The binder covered a patch of short helices and loops on a helix-hairpin-helix domain-containing protein from Phenylobacterium, where a tryptophan and several leucines and prolines lay among charged side chains.

Target sequence: MDLNTASVESMAKLVGLDRAYDLLLWRPYLDWSELGAVPGFGPALIAKLKTAGARIKLPGDPRTFCDQLNLPR

The starting design was an 89-residue minibinder that met this surface mainly through its first and third helices.

Starting sequence: DLTMSRAETEAVFLDFVGPLVERIRQKHPDFTEADLEEAYRELEAVALEQVDRADYSDVLPSLRDFKKAMGPKVKEVTGRITARKRAAQ

Folding the sequences together gives this model.
């Protein structure tokens, strides 16, 4: 699972829906150190993601992530 | 290296502020519109500072720096507002 492209549903299976929306909001990620800025993401949760096989692929154009920042009303 | 104009960079950074404040609203149903406006102004100020500091010839590290500044600021602002509201109860 790539943290920059995974569906919110796929991420929610690992971290729960509330945290999955925060992961979507704080995209893009360049490396694992950037997950520390996401609310509720401490070392234990980050380690859980790594163990579950999550990965970070470098984004091509960060402007595409601004379109994903619209939250449900 | 990803190159963006200043105008594109400003748009990207400022477009982040609205969704952040909306997320704050969802997490803090007790915040008033005045509380959310305070949060918006403080986050907007950080975003504009980061636009001024951005390296437009290599924007991805500037986005990382932007998030490093914004994350702690969100926590600071929401924590301060929450503490203030609890003290008024």
């Amino acid at each position: 699972m790539d943290l920059n492209t995974a569906s919110v549903e796929s991420m929610a299976k690992l971290v729960g829906l509330d945290r999955a929306y925060d992961l979507l909001l704080w995209r893009p990620y360049l490396d694992w150190s950037e997950l520390g800025a996401v609310p509720g993401f401490g070392p234990a949760l980050i380690a859980k993601l790594k163990t579950a096989g999550a990965r970070i692929k470098l984004p091509g154009d960060p402007r595409t992530f601004c379109d994903q920042l619209n939250l449900p009303r | 290296d990803l190159t963006m104009s200043r105008a594109e960079t400003e748009a990207v950074f400022l477009d982040f502020v609205g969704p952040l404040v909306e997320r704050i609203r969802q997490k803090h149903p007790d915040f008033t519109e005045a509380d959310l406006e305070e949060a918006y102004r403080e986050l907007e100020a950080v975003a504009l500072e980061q636009v001024d500091r951005a390296d437009y010839s290599d924007v991805l590290p500037s986005l990382r720096d932007f998030k490093k500044a914004m994350g702690p600021k969100v926590k600071e602002v929401t924590g301060r507002i929450t503490a203030r509201k609890r003290a008024a109860q």

All structures and effects described here came from computation, not laboratory measurement. Each mutant was built on and compared with the best design so far, called the parent, and every substitution was in the binder.

The first mutant was L20E/L60Y. Binder Leu20, in helix 1, had rested against target Leu25 and Trp26, and binder Leu60, in helix 3, against target Leu30, Pro59 and Pro62. Predicted affinity decreased. The mutant could not be placed reliably on the target. A charge among nonpolar groups or a bulky ring in a tight space could each have been responsible.

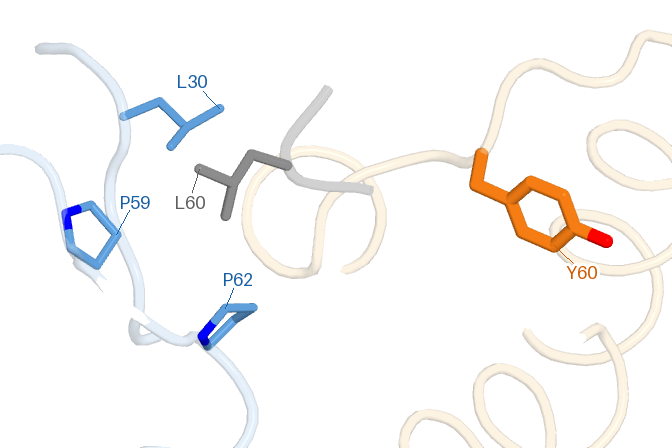
L60Y is overlaid on the parent's pose, with the old side chain gray, the new one orange, and target Leu30, Pro59 and Pro62 blue. Throughout, dashed lines are the polar contacts of just the one model drawn; only those that persist from model to model count as bonds in the text.

R23E/R64K changed two binder arginines. Arg23 had formed salt bridges with target Asp18 and Asp22, hydrogen-bonded to the Asp18 backbone and touched Leu25, while Arg64 had lain against target Leu30 and Glu34. This mutant was expected to be a weaker binder, and its placement was uncertain. Glutamate was plausibly repelled by the aspartates, although the lysine may have contributed.

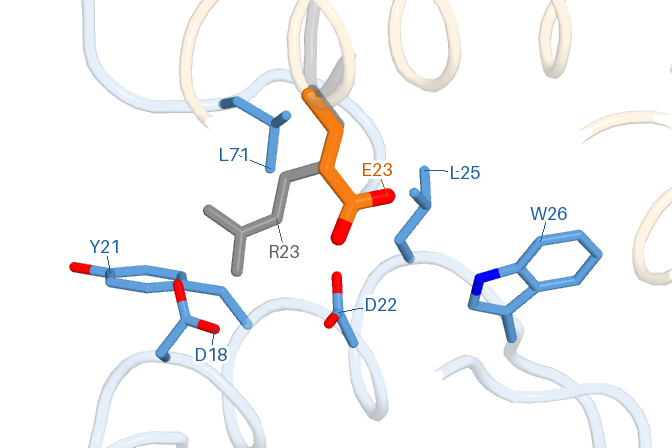
R23E is overlaid on the parent's pose near target Asp18, Asp22 and Leu25.

R23P replaced the same salt-bridging arginine alone. Predicted affinity hardly moved. The binder shifted, setting the proline against target Tyr21, Leu24, Leu25 and Pro72 and bringing binder Phe16 to target Pro28 and Phe65. New nonpolar contacts may have offset the lost charge pairing.

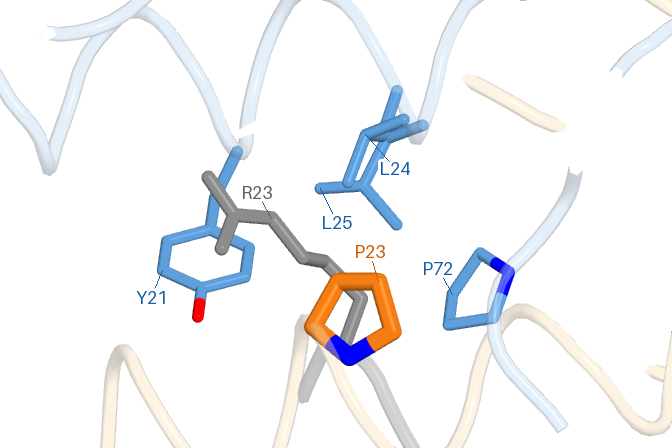
R23P appears with target Tyr21, Leu24, Leu25 and Pro72, the parent overlaid on the new pose.

L2I altered a binder loop residue that had touched target Pro62. By the model, binding was about as likely as before. Isoleucine kept that contact and reached target Gly60, apparently doing much the same job as leucine.

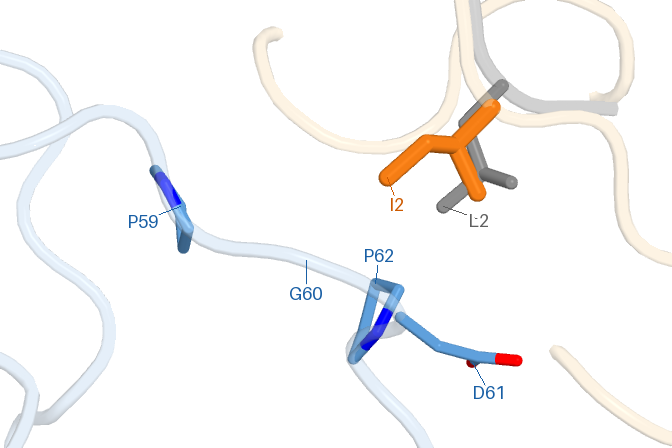
L2I is shown beside target Gly60 and Pro62.

L60R/K67I changed the binder leucine facing target Leu30, Pro59 and Pro62, along with binder Lys67. That lysine had lain along target Trp26, hydrogen-bonded to the backbones of Trp26 and Pro28, and paired with Glu34. The substitutions were expected to reduce affinity. No dependable arrangement emerged, but either a charge in the nonpolar patch or the loss of lysine's amino group could explain the result.

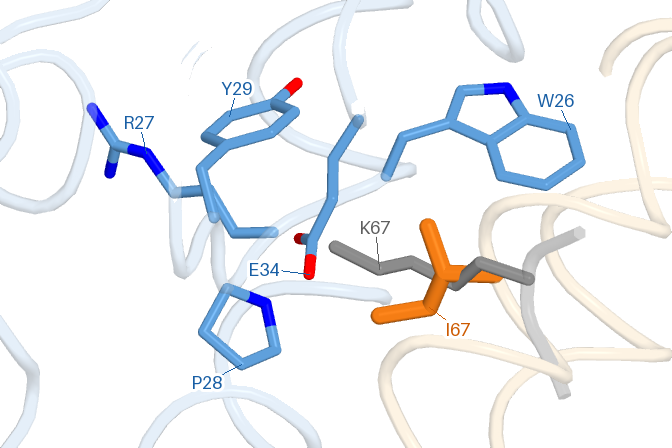
K67I is overlaid on the parent's pose near target Trp26, Pro28 and Glu34.

In L2N/R64H, the original leucine had touched target Pro62, and the arginine target Leu30 and Glu34. Predicted affinity stayed about level. Both new residues kept those neighbours, and histidine added a hydrogen bond to Glu34. The binder also shifted, parting its Val12 from target Cys66 and its Pro19 from target Leu69, so gains and losses may have cancelled.

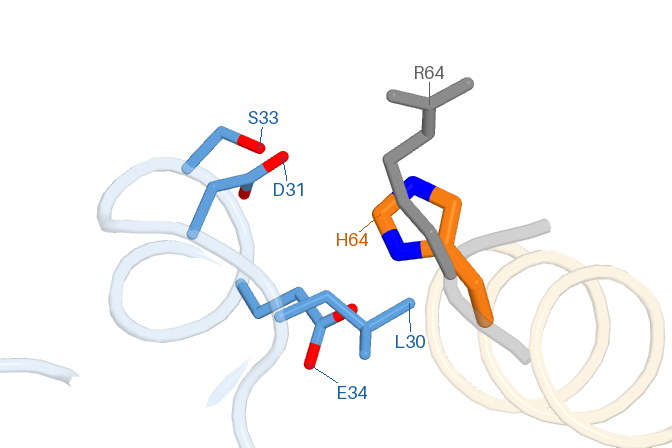
R64H is shown with target Leu30, Asp31 and Glu34.

F16V removed a helix 1 ring that had leaned on target Leu69. The mutant was expected to bind about as well as the parent. Valine found no lasting partner, while binder Leu63 picked up target Phe65. The ring seemed dispensable in this parent.

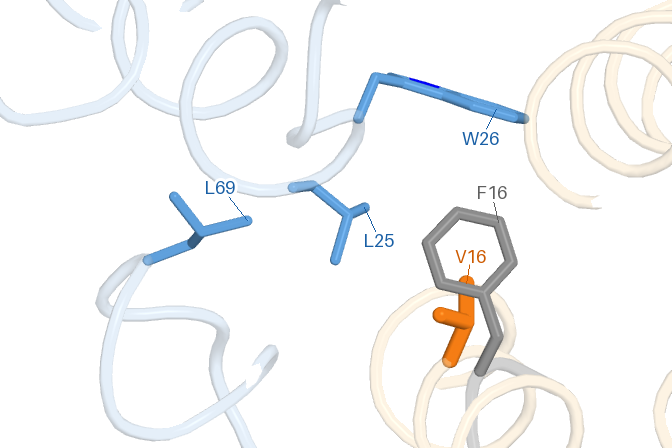
F16V is shown near target Leu25, Trp26 and Leu69.

D1S changed the binder's first residue, which had made no consistent contact with the target. Predicted affinity was essentially unchanged. Serine made none either, as suited a position away from the interface.

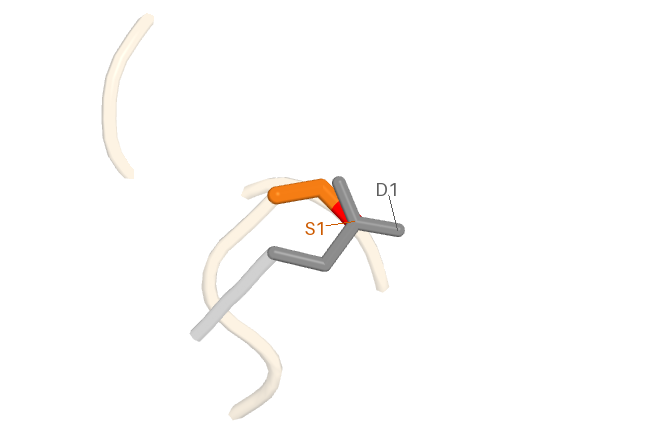
D1S is shown with no target residue close enough to draw.

L60A/M70L shortened the leucine beside target Leu30, Pro59 and Pro62 and replaced binder Met70, which had touched target Trp26. The model rated binding about equally likely. Alanine lost its contacts, the new leucine stayed against Trp26, and a shift brought binder Phe16 to target Pro28 and Leu71. Either that rearrangement or M70L might have masked a cost of the alanine.

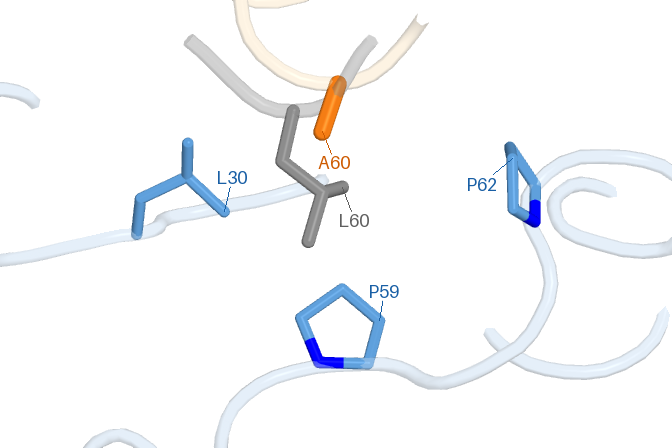
L60A is shown with target Leu30, Pro59 and Pro62.

P61G/L63F, still made on the starting design, changed helix 3. Binder Pro61 had only grazed target Leu30, and binder Leu63 had met target Pro62. Predicted affinity increased greatly, and this mutant became the parent. Glycine remained at the edge of Leu30, while phenylalanine settled against target Pro28 and Leu69. The binder repositioned, moving its Met4 from target Arg63 to Leu71 and bringing its Leu2 to target Arg63 and Cys66. The ring may have filled nonpolar space, and removing proline may have relaxed the helix, but neither substitution was tested alone.

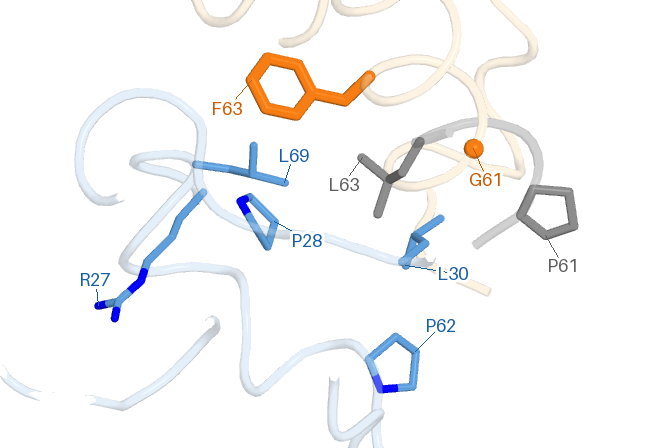
P61G/L63F is shown with target Pro28, Leu30, Pro62 and Leu69.

R23W/K67R replaced the arginine paired with target Asp18 and Asp22 and the lysine that held target Trp26, Pro28 and Glu34. By the model, this mutant was less likely to bind. In a shifted pose, tryptophan hydrogen-bonded to target Asp22 and touched Leu25, Trp26 and Pro39. Binder Arg67 kept the backbone hydrogen bonds but lost the bridge to target Glu34. Lost charge pairing at either site may have mattered.

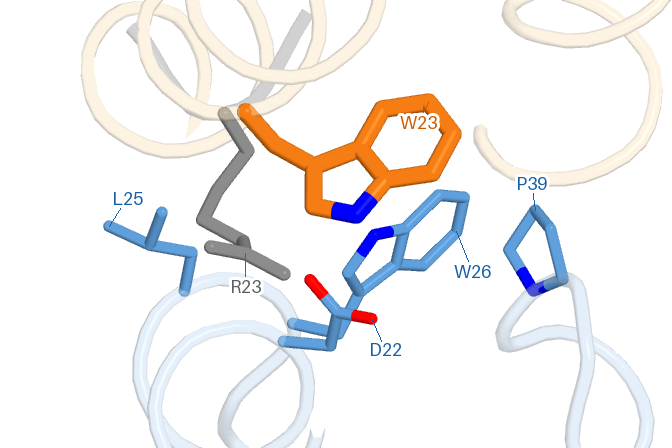
R23W appears with target Asp22, Leu25, Trp26 and Pro39, the parent overlaid on the new pose.

G71V added a side chain where binder Gly71, in helix 3, had just brushed target Trp26 and Ala37. Predicted affinity decreased sharply. Valine pressed against both, and the binder moved, its Met4 and Val12 losing target Leu71. Glycine had probably allowed a close approach that valine obstructed.

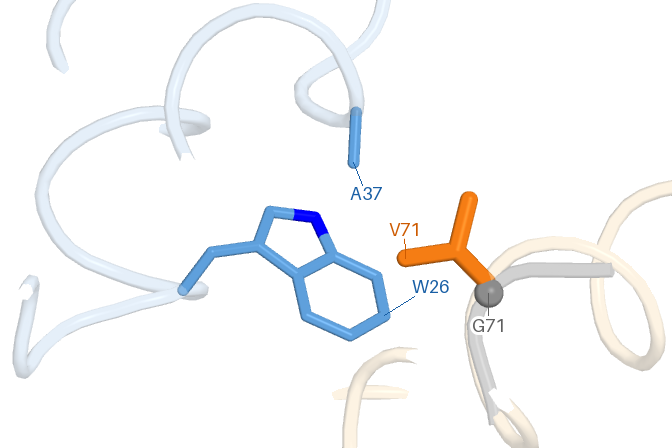
G71V appears with target Trp26 and Ala37, the parent overlaid on the new pose.

D15A removed a helix 1 charge that had no regular partner on the target. It was expected to have little effect on affinity. Alanine was equally unengaged, suggesting that this position contributed little to the interface.

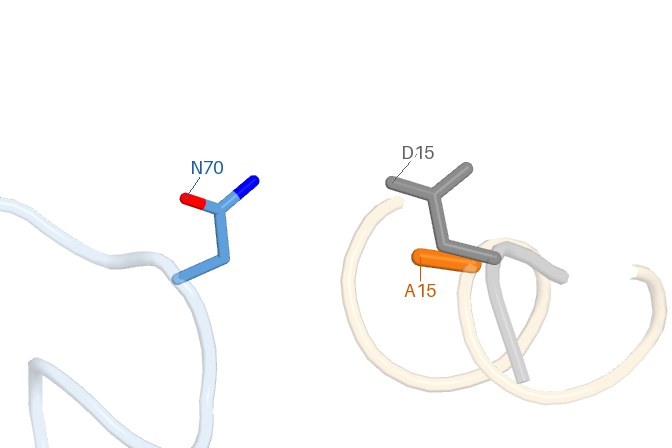
D15A is shown near target Asn70.

L60M changed the binder leucine that now sat among target Leu30, Pro62 and Phe65. The mutant was expected to be a much weaker binder. Methionine kept these neighbours and added target Pro59, but binder Leu2 lost target Cys66, binder Met4 lost target Leu71, and binder Lys68 lost its hydrogen bond to target Ser33. The longer chain may have disturbed the wider fit, though the contacts did not clearly explain so large an effect.

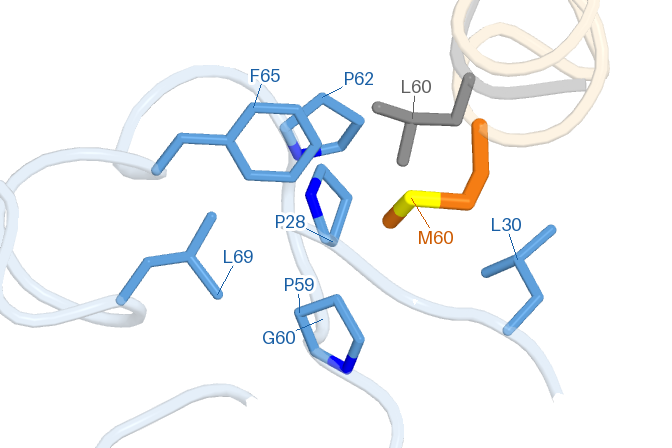
L60M is shown with target Leu30, Pro59, Pro62 and Phe65.

In L20H/K68T, the leucine had touched target Trp26, and the lysine had touched and hydrogen-bonded to target Ser33. Together the substitutions were expected to reduce affinity. Histidine contacted target Leu25 and Trp26, threonine held nothing steadily, and binder Phe16 lost target Leu25. Either the polar ring in a nonpolar site or the missing hydrogen bond could have been the cause.

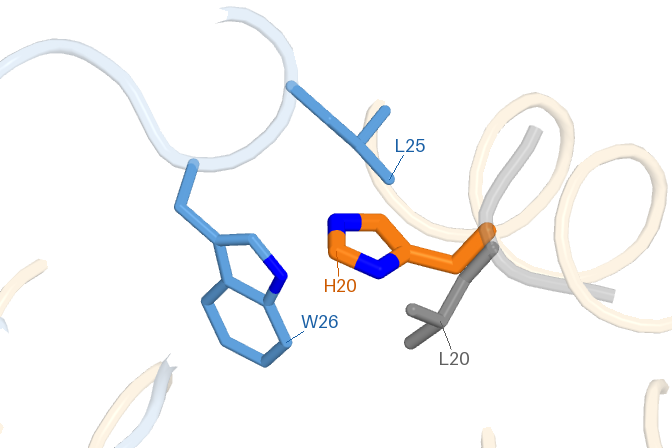
L20H is shown with target Leu25 and Trp26.

L20V trimmed the same leucine beside target Trp26. Predicted affinity increased, and the substitution joined P61G/L63F in the parent. Valine still touched Trp26, and elsewhere binder Leu2 lost target Arg63. These contacts offered no clear explanation, though a compact nonpolar group may have fitted the tryptophan more comfortably.

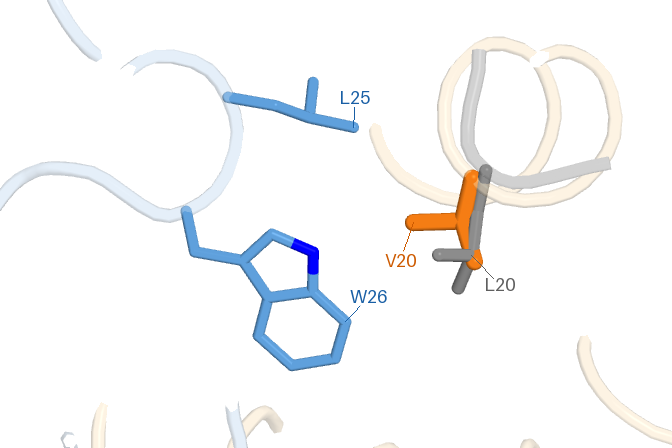
L20V is shown with target Leu25 and Trp26.

M70L, this time alone, replaced the methionine lying against target Trp26. The model found this mutant more likely to bind, and it became the parent. Leucine retained the contact, while binder Leu2 lost target Cys66. Being less flexible, leucine may have been easier to hold against the ring. Its earlier neutral result could have reflected the accompanying L60A or the different parent.

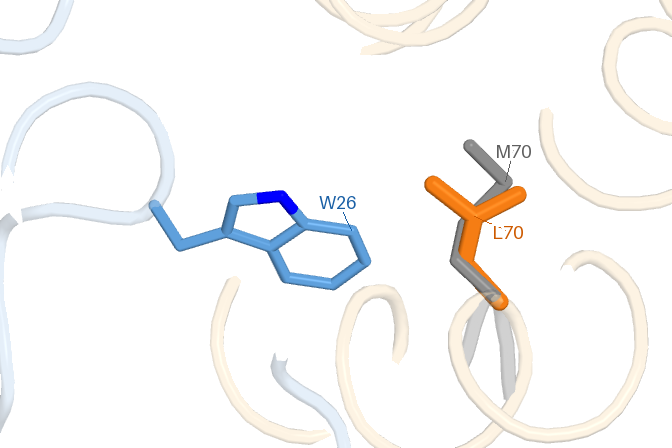
M70L is shown beside target Trp26.

R23W, also alone now, replaced the arginine bridging to target Asp18 and Asp22. It was expected to reduce affinity greatly. Tryptophan hydrogen-bonded to Asp22 and touched target Leu25 and Pro39, but the salt bridges were gone. Because proline had been tolerated in the starting design, charge was probably not the whole story: that binder had shifted into other contacts, whereas this one had to accommodate a large ring in place.

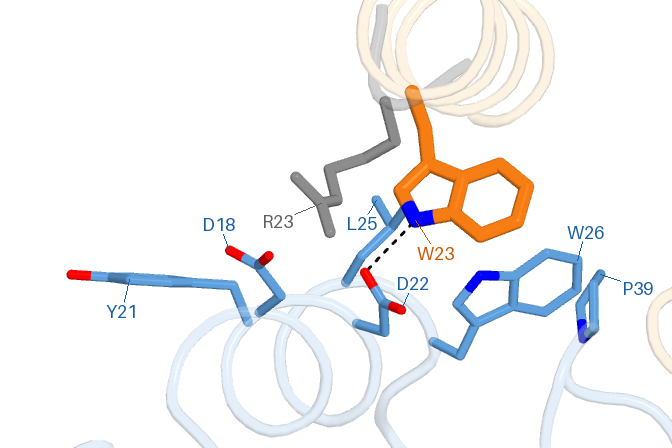
R23W is shown with target Asp18, Asp22, Leu25 and Pro39.

R64N shortened an arginine that lay against target Leu30 and Glu34 and, in this parent, formed a salt bridge with target Asp31. Predicted affinity decreased steeply. Asparagine kept Leu30 and hydrogen-bonded to Glu34 but lost Asp31. That bridge was the likely difference, since histidine had been tolerated here in a parent that lacked it.

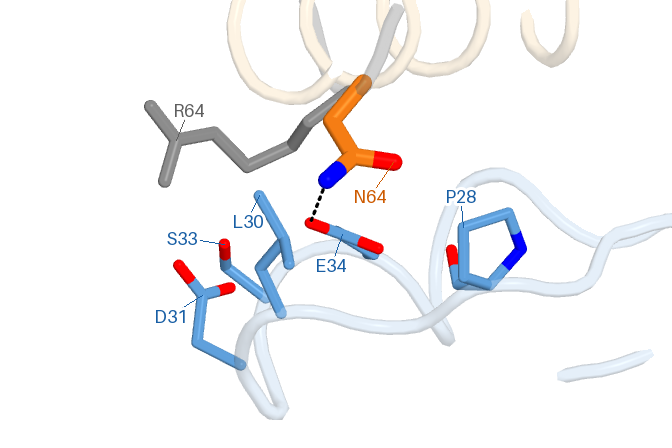
R64N is shown with target Leu30, Asp31 and Glu34.

The best design overall was L20V/P61G/L63F/M70L. It was expected to be a far stronger binder than the start, and its interface was modelled with confidence.

Final sequence: DLTMSRAETEAVFLDFVGPVVERIRQKHPDFTEADLEEAYRELEAVALEQVDRADYSDVLGSFRDFKKALGPKVKEVTGRITARKRAAQ

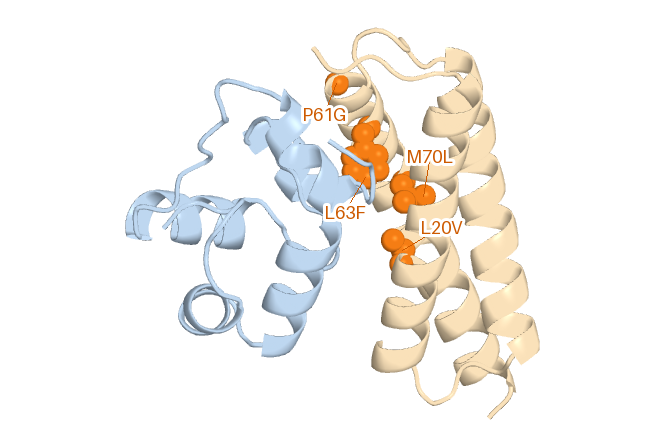
The final complex is shown with the target pale blue, the binder pale orange and the L20V/P61G/L63F/M70L side chains as orange spheres.

The predictions favored a closely fitted nonpolar centre. Around target Trp26, they preferred valine at binder position 20, leucine at 70 and glycine at 71. They also favored binder Leu60 against target Leu30, Pro62 and Phe65, and binder Phe63, introduced together with Gly61, against target Pro28 and Leu69. Binder Met4, Val12, Phe16 and Pro19 extended this nonpolar face, while positions 1, 2 and 15 were indifferent to the changes tried.

Around that centre, the favored design set long, positive side chains against the target's acids: binder Arg23 at Asp18 and Asp22, binder Lys27 at Asp22, binder Arg64 at Asp31, and binder Lys67 at Glu34 and the nearby backbone. Binder Lys68 added a hydrogen bond to target Ser33, although none of these lysines was tested alone. The predictions most clearly disfavored tryptophan at binder position 23, methionine at 60, asparagine at 64 and valine at 71, and paired substitutions cast doubt on polar or charged groups at 20 and 60. Fit and charge pairing appeared to matter more to predicted affinity than simply touching more of the target.